A methionine lies on one helix of the target, a YdhG-like domain-containing protein from Gammaproteobacteria, offering a flexible, greasy side chain amid charged neighbors. That helix and a nearby loop form most of the site facing an 82-residue minibinder. Every structure and binding effect described here is computed, and none is measured.

Target sequence: MQPAVQEKFNSYPEHIRIILMEVRALMLAIIHDNHLGDVEETLKWEEPSYFVKGGSTVRLDWKPKYPEQYFVFFNCKTKLVDTFKELYSDTLEFRGNRAIVLHVNDPFPQSALRHCLELSLKYKAIRHLPLLGV

Starting binder: MERREAAKELIAYLEENRDSAPADVLYYMASAYLLNGGDEETKEFIRRRIASFPLLDEAIEILRRRFPHLSREEILRILFGI

Co-folded model of the target and the binder:
Amino acid sequence: MQPAVQEKFNSYPEHIRIILMEVRALMLAIIHDNHLGDVEETLKWEEPSYFVKGGSTVRLDWKPKYPEQYFVFFNCKTKLVDTFKELYSDTLEFRGNRAIVLHVNDPFPQSALRHCLELSLKYKAIRHLPLLGV
Amino acid sequence: MERREAAKELIAYLEENRDSAPADVLYYMASAYLLNGGDEETKEFIRRRIASFPLLDEAIEILRRRFPHLSREEILRILFGI
């Protein structure tokens, strides 16, 4: 983990750090299992950011203003969140066309979140398909 | 062996394997659980997260390579008291 990203993770409350580390681990597992190559893990706009060649950037954060929520951000110029809304409007909560909003005290939405992350990490190969090939 | 000392031994092996994302997350969770002696809210939060941790079985298999005599249930009991 790059030192700046490590420092950012260390700045979160401990329970938030654990949750965001789980999201990170899920992304790294998707990248490994699908052979998506090397991850670029950086800090962008004070947010841990994840990119692979052939994908679209995923960002993670927690804000003190919303202490019981955490966020997974996607590029708003893609059709990612619009596609997620078609698939998961009854399972996931969204903010605009750029974020999945998650709640600290809710169970981790493993299946839905894994699928959304996978679509972003594979985006360039699937962006031409109706509903990203789903 | 005392459960706390057994937990430290498992955590040390996870630390050696933190280049694996499953082991890295389990290391964080187990370390946080061990260090929060009087904070039951944090411990209960960690117990709840372990139940939903999507890479748990992969992390447990890493431990079982070094500790093949421990079952999944024994590992979870040692690390998290469950």

Each variant is compared with its parent, the best design up to that point. Replacements are always in the binder.

The first variant changes Ala21 to Thr, in a loop where alanine rests against the target's Leu28. It comes out behind in the prediction. No reliable binding pose emerges, perhaps because a branched, partly polar side chain fits poorly beside leucine.

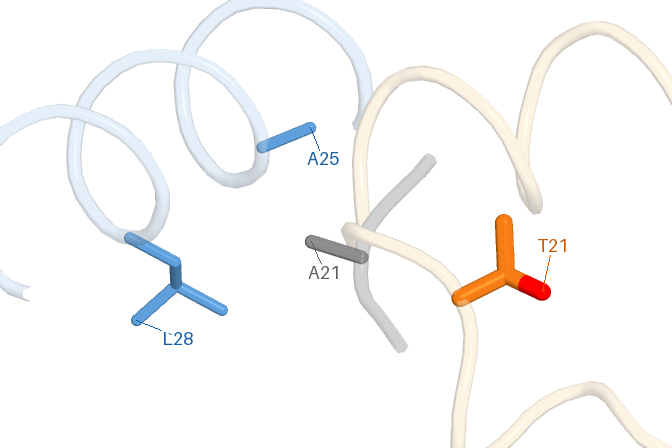
Ala21 to Thr, overlaid on the parent's pose near target Ala25 and Leu28, with the old side chain gray, the new one orange and target residues blue. Here and below, any dashes link polar atoms that lie close in one sampled model; the text counts only contacts that most of the models share.

Next, Ala21 to Arg accompanies Leu55 to Ser. The alanine touches target Leu28, and the leucine covers target Ala25 and Ala29. The pair underperforms in silico, leaving the binder's placement uncertain. Both replacements bring polar groups to a nonpolar patch, and either could be responsible.

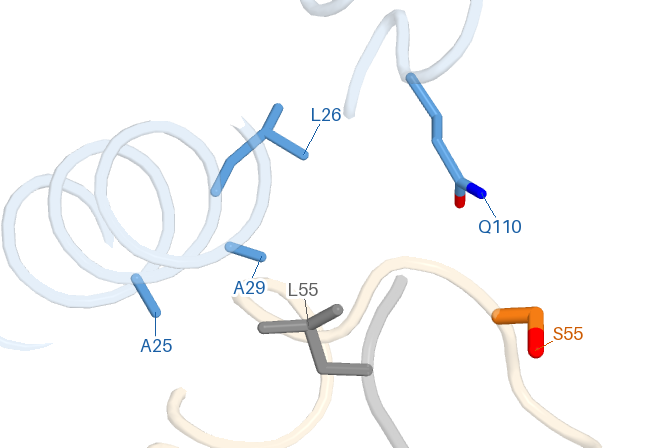
Leu55 to Ser, overlaid on the parent's pose near target Ala25, Leu26 and Ala29.

Pro54 to His alters a loop residue lying against the target's Leu26. This replacement is predicted to diminish binding. The complex cannot be modelled with confidence; proline's ring restricts the backbone, and histidine may leave the loop too loose.

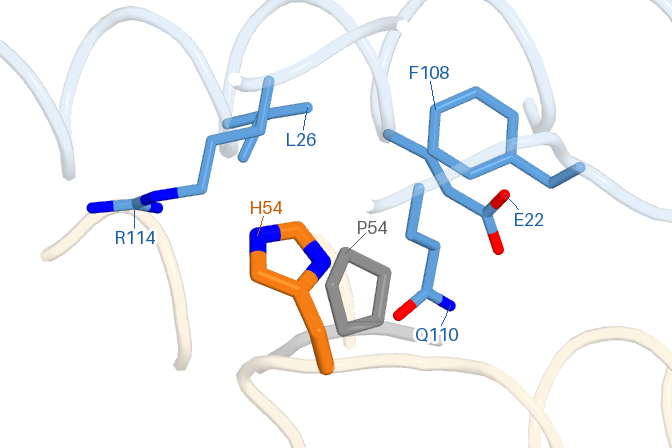
Pro54 to His, with target Leu26, Phe108 and Gln110.

Its neighbor, which only grazes target Glu22, is changed from Phe53 to Lys. The variant is inferior by the score and has no dependable pose. Although lysine could in principle pair with glutamate, the aromatic ring may matter more as support for the binder's own loop.

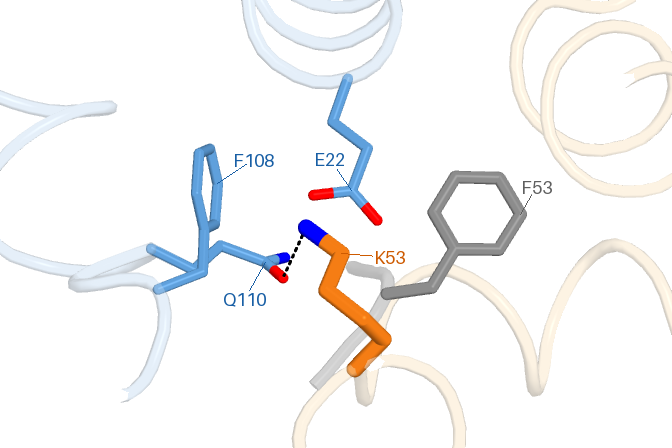
Phe53 to Lys, with target Glu22, Phe108 and Gln110.

Ala21 to Gly removes the methyl group that meets target Leu28. The prediction puts it behind the parent, with the docking unresolved. Glycine plausibly gives up both packing and backbone stiffness.

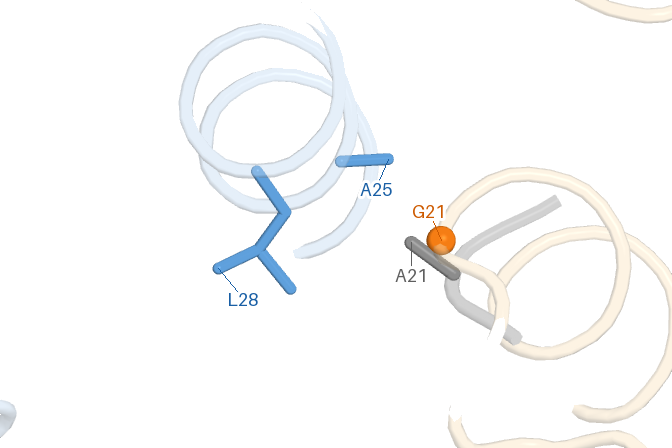
Ala21 to Gly, with target Ala25 and Leu28.

Ala21 to Pro puts a ring at that same contact with Leu28. It is predicted to be advantageous and becomes the parent. Proline reaches target Ala25 as well as Leu28, and binder Val25 gains contact with target Met21, although the salt bridge from binder Asp24 to target Arg24 is lost. A compact, rigid, nonpolar residue seems to suit this spot, which would also account for the results with threonine and glycine.

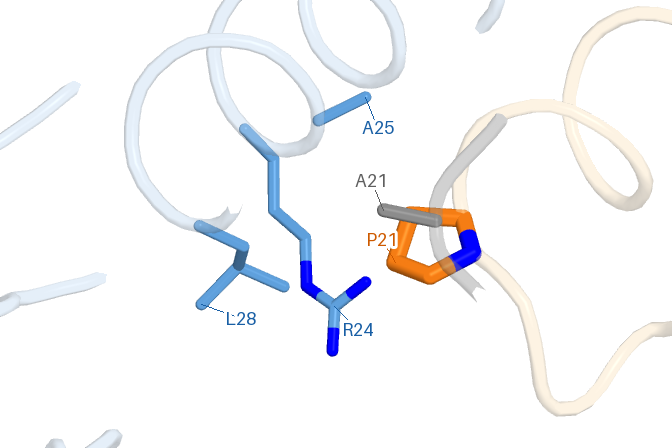
Ala21 to Pro, with target Arg24, Ala25 and Leu28.

On this parent, Leu55 to Met changes the side chain covering target Ala25 and Ala29. The variant underperforms in silico. Methionine touches the same alanines, so the contacts do not explain the difference; its greater flexibility may carry a cost.

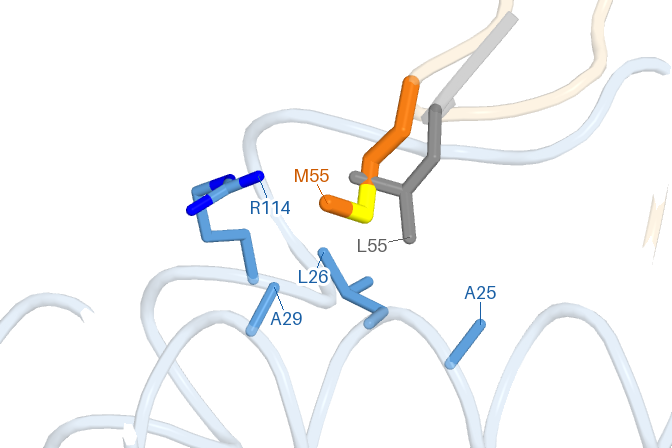
Leu55 to Met, with target Ala25, Leu26 and Ala29.

Tyr28 to Lys replaces a ring on the binder's second helix that leans on target Met21. It is predicted to be severely damaging, and no trustworthy pose remains. The new positive charge would sit near the target's Arg17, so repulsion is a likely cause.

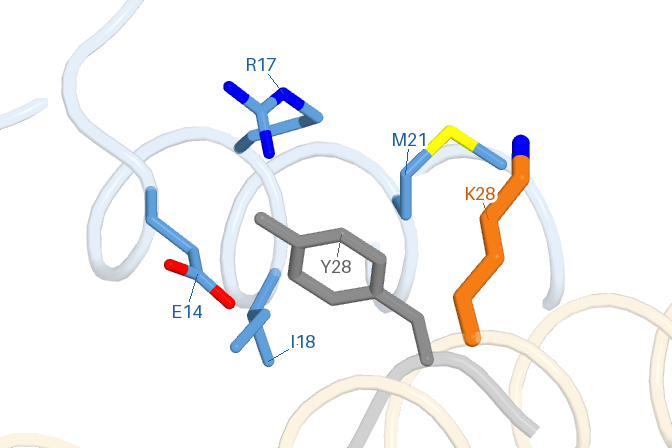
Tyr28 to Lys, with target Arg17, Ile18 and Met21.

In the third helix, Arg49 to Lys changes a residue that lies against target Ile19 and forms a salt bridge with Glu22. The variant comes out far behind in the prediction. Its placement is uncertain even though the charge is preserved, suggesting that arginine's reach and broad hydrogen-bonding tip are what count.

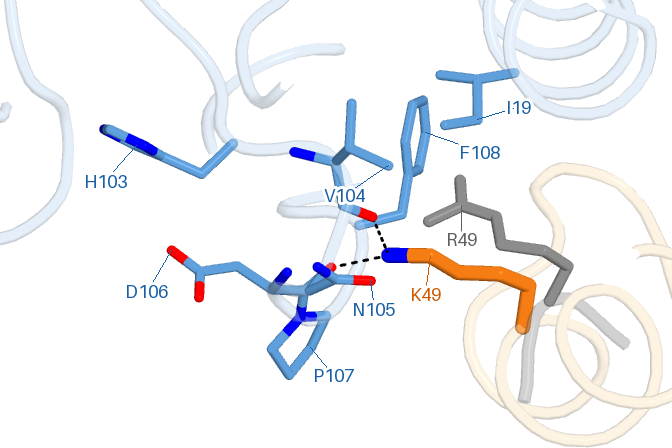
Arg49 to Lys, with target Ile19, Asp106 and Phe108.

Leu55 to Phe enlarges the residue over target Ala25 and Ala29. By the score, it is markedly inferior. The ring keeps those contacts and adds Leu26, but binder Phe53 loses touch with target Glu22. The extra bulk may displace the loop: touching more residues need not mean fitting better.

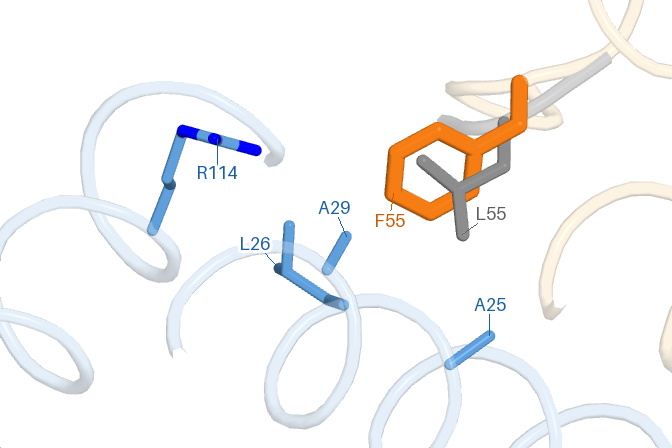
Leu55 to Phe, with target Ala25, Leu26 and Ala29.

Pro21 to Trp exchanges the small ring against target Ala25 and Leu28 for a large one. This is predicted to diminish binding sharply. No convincing pose is found, probably because tryptophan crowds the target helix while giving up proline's rigidity.

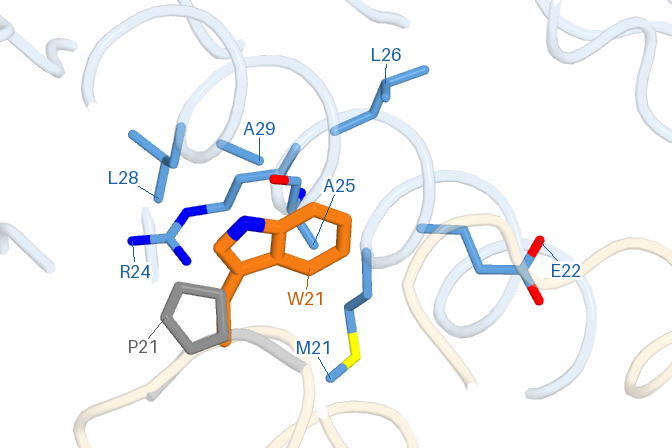
Pro21 to Trp, overlaid on the parent's pose near target Arg24, Ala25 and Leu28.

Pro54 to Asp replaces a proline that, in this parent, rests on target Phe108 and Gln110. The variant comes out behind in the prediction. Aspartate touches and hydrogen-bonds to Gln110, but the Phe108 contact disappears, as does that between binder Phe53 and target Glu22. The hydrogen bond apparently cannot repay the lost packing.

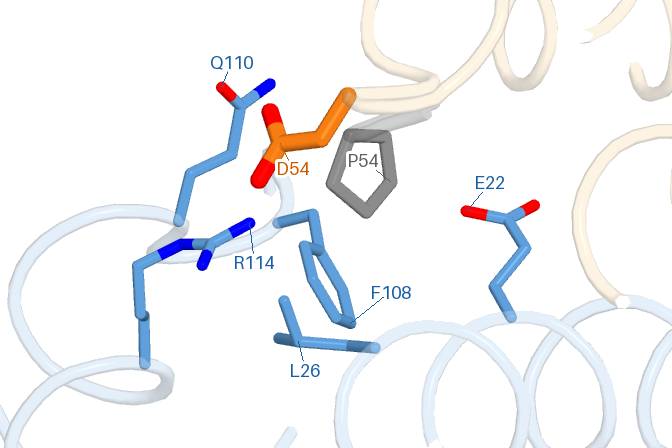
Pro54 to Asp, with target Glu22, Phe108 and Gln110.

Pro54 to Asn places a neutral amide at the same contact with Phe108 and Gln110. It underperforms badly in silico and yields no reliable pose. Histidine, aspartate and asparagine all lack proline's nonpolar ring and backbone constraint, a plausible shared cause, though the contacts leave asparagine's larger penalty unexplained.

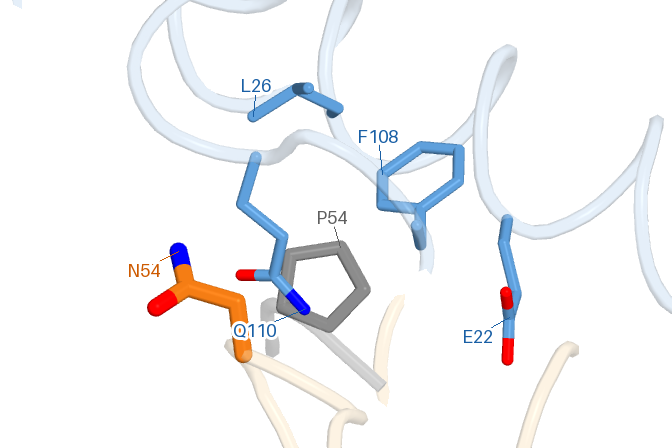
Pro54 to Asn, with target Leu26, Phe108 and Gln110.

Phe45 to Asp changes a third-helix residue nestled against target His15 and Ile19. The replacement is predicted to be highly damaging, and the docking becomes unclear. A short carboxylate likely cannot cover this surface, and burying it beside isoleucine would be costly.

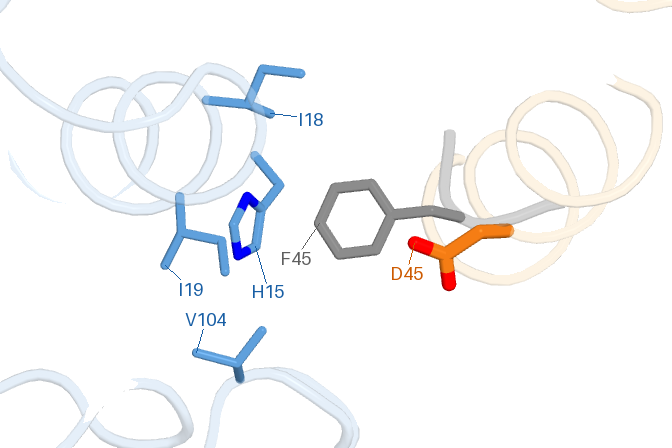
Phe45 to Asp, overlaid on the parent's pose near target His15, Ile18 and Ile19.

Arg49 to Val is combined with Leu55 to Met. The arginine engages target Ile19 and Glu22, and the leucine Ala25 and Ala29. This variant is inferior by the score. The binder adopts a different pose in which neither new residue holds a consistent target contact. Methionine alone left those alanine contacts intact, so losing arginine may drive the shift, but valine is not tested separately.

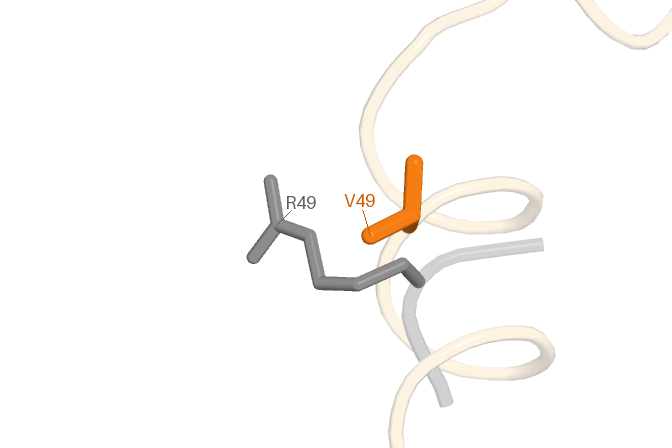
Arg49 to Val, with the parent overlaid on the new pose and no target residue close enough to draw.

Tyr28 to Glu is paired with Arg66 to Lys. The tyrosine leans on target Met21, while the arginine, in the fourth helix, has no lasting target contact. Together they are predicted to boost binding greatly, and both pass into the new parent. Glu28 keeps the Met21 contact and forms a salt bridge with target Arg17, whereas Lys66 stays clear of the target. Binder Asp24 also gains contact with Met21, and binder Ser52 hydrogen-bonds to the backbone of target Phe108. Charge pairing at position 28 would fit lysine's opposite result there, but no variant separates the two replacements.

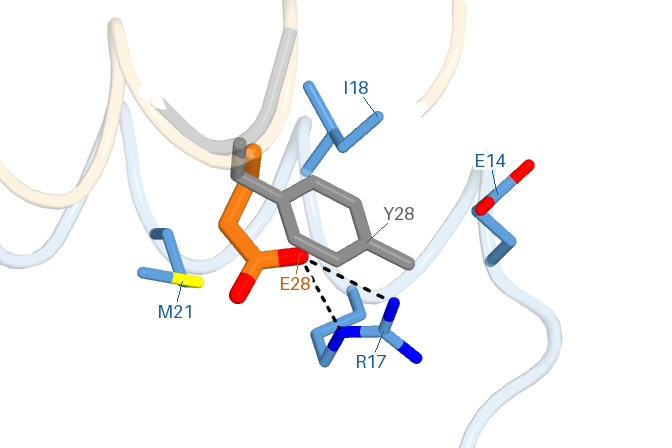
Tyr28 to Glu, with target Arg17, Ile18 and Met21.

Glu58 to Arg reverses the charge of a fourth-helix residue with no persistent target contact. It outperforms the parent in silico and is kept. Arginine forms a salt bridge with target Asp33, while binder Pro21 loses its contact with Ala25. Presenting a positive charge to that aspartate in place of a negative one probably explains the gain.

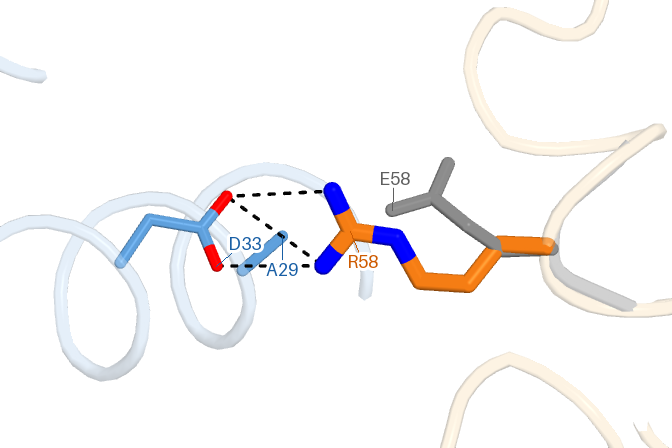
Glu58 to Arg, with target Ala29 and Asp33.

The best design thus carries Ala21 to Pro, Tyr28 to Glu, Glu58 to Arg and Arg66 to Lys. It comes out far ahead of the start in the prediction, with a confidently modelled interface.

Final binder: MERREAAKELIAYLEENRDSPPADVLYEMASAYLLNGGDEETKEFIRRRIASFPLLDRAIEILRRKFPHLSREEILRILFGI

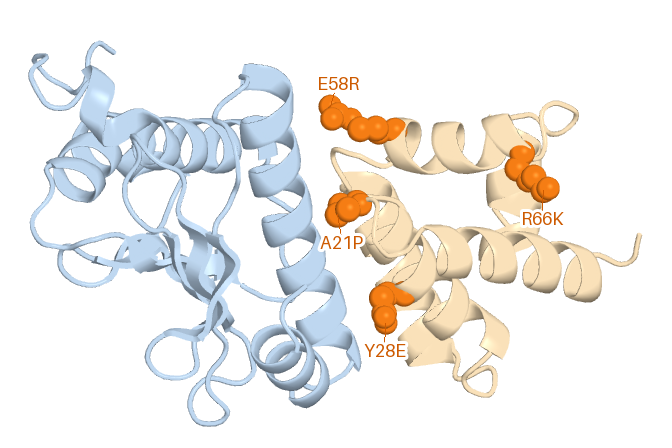
The final complex, with the target pale blue, the binder pale orange and side chains that differ from the start as orange spheres.

Against this target, the predictions favor closely fitted nonpolar contacts interspersed with complementary charges. They favor compact, rigid proline at binder position 21 against target Leu28, and at 54 against Phe108 and Gln110. Leu55 suits the shallow surface of target Ala25 and Ala29, Phe45 covers His15 and Ile19, and Phe53 is preferred to lysine beside Glu22. Binder Val25 and Met29, never varied, complete the packing around target Ile18, Met21 and Glu22.

The favored charges are glutamate at binder position 28 facing target Arg17, arginine at 58 facing Asp33, and arginine specifically at 49, which in the final model pairs with Glu22 and hydrogen-bonds to the backbone of Asp106. That model also restores the salt bridge from binder Asp24 to target Arg24. The predictions argue against lysine at 28 or 49, bulky or floppy residues at 21 and 55, and polar replacements at 45 and 54, even when one offers a new hydrogen bond.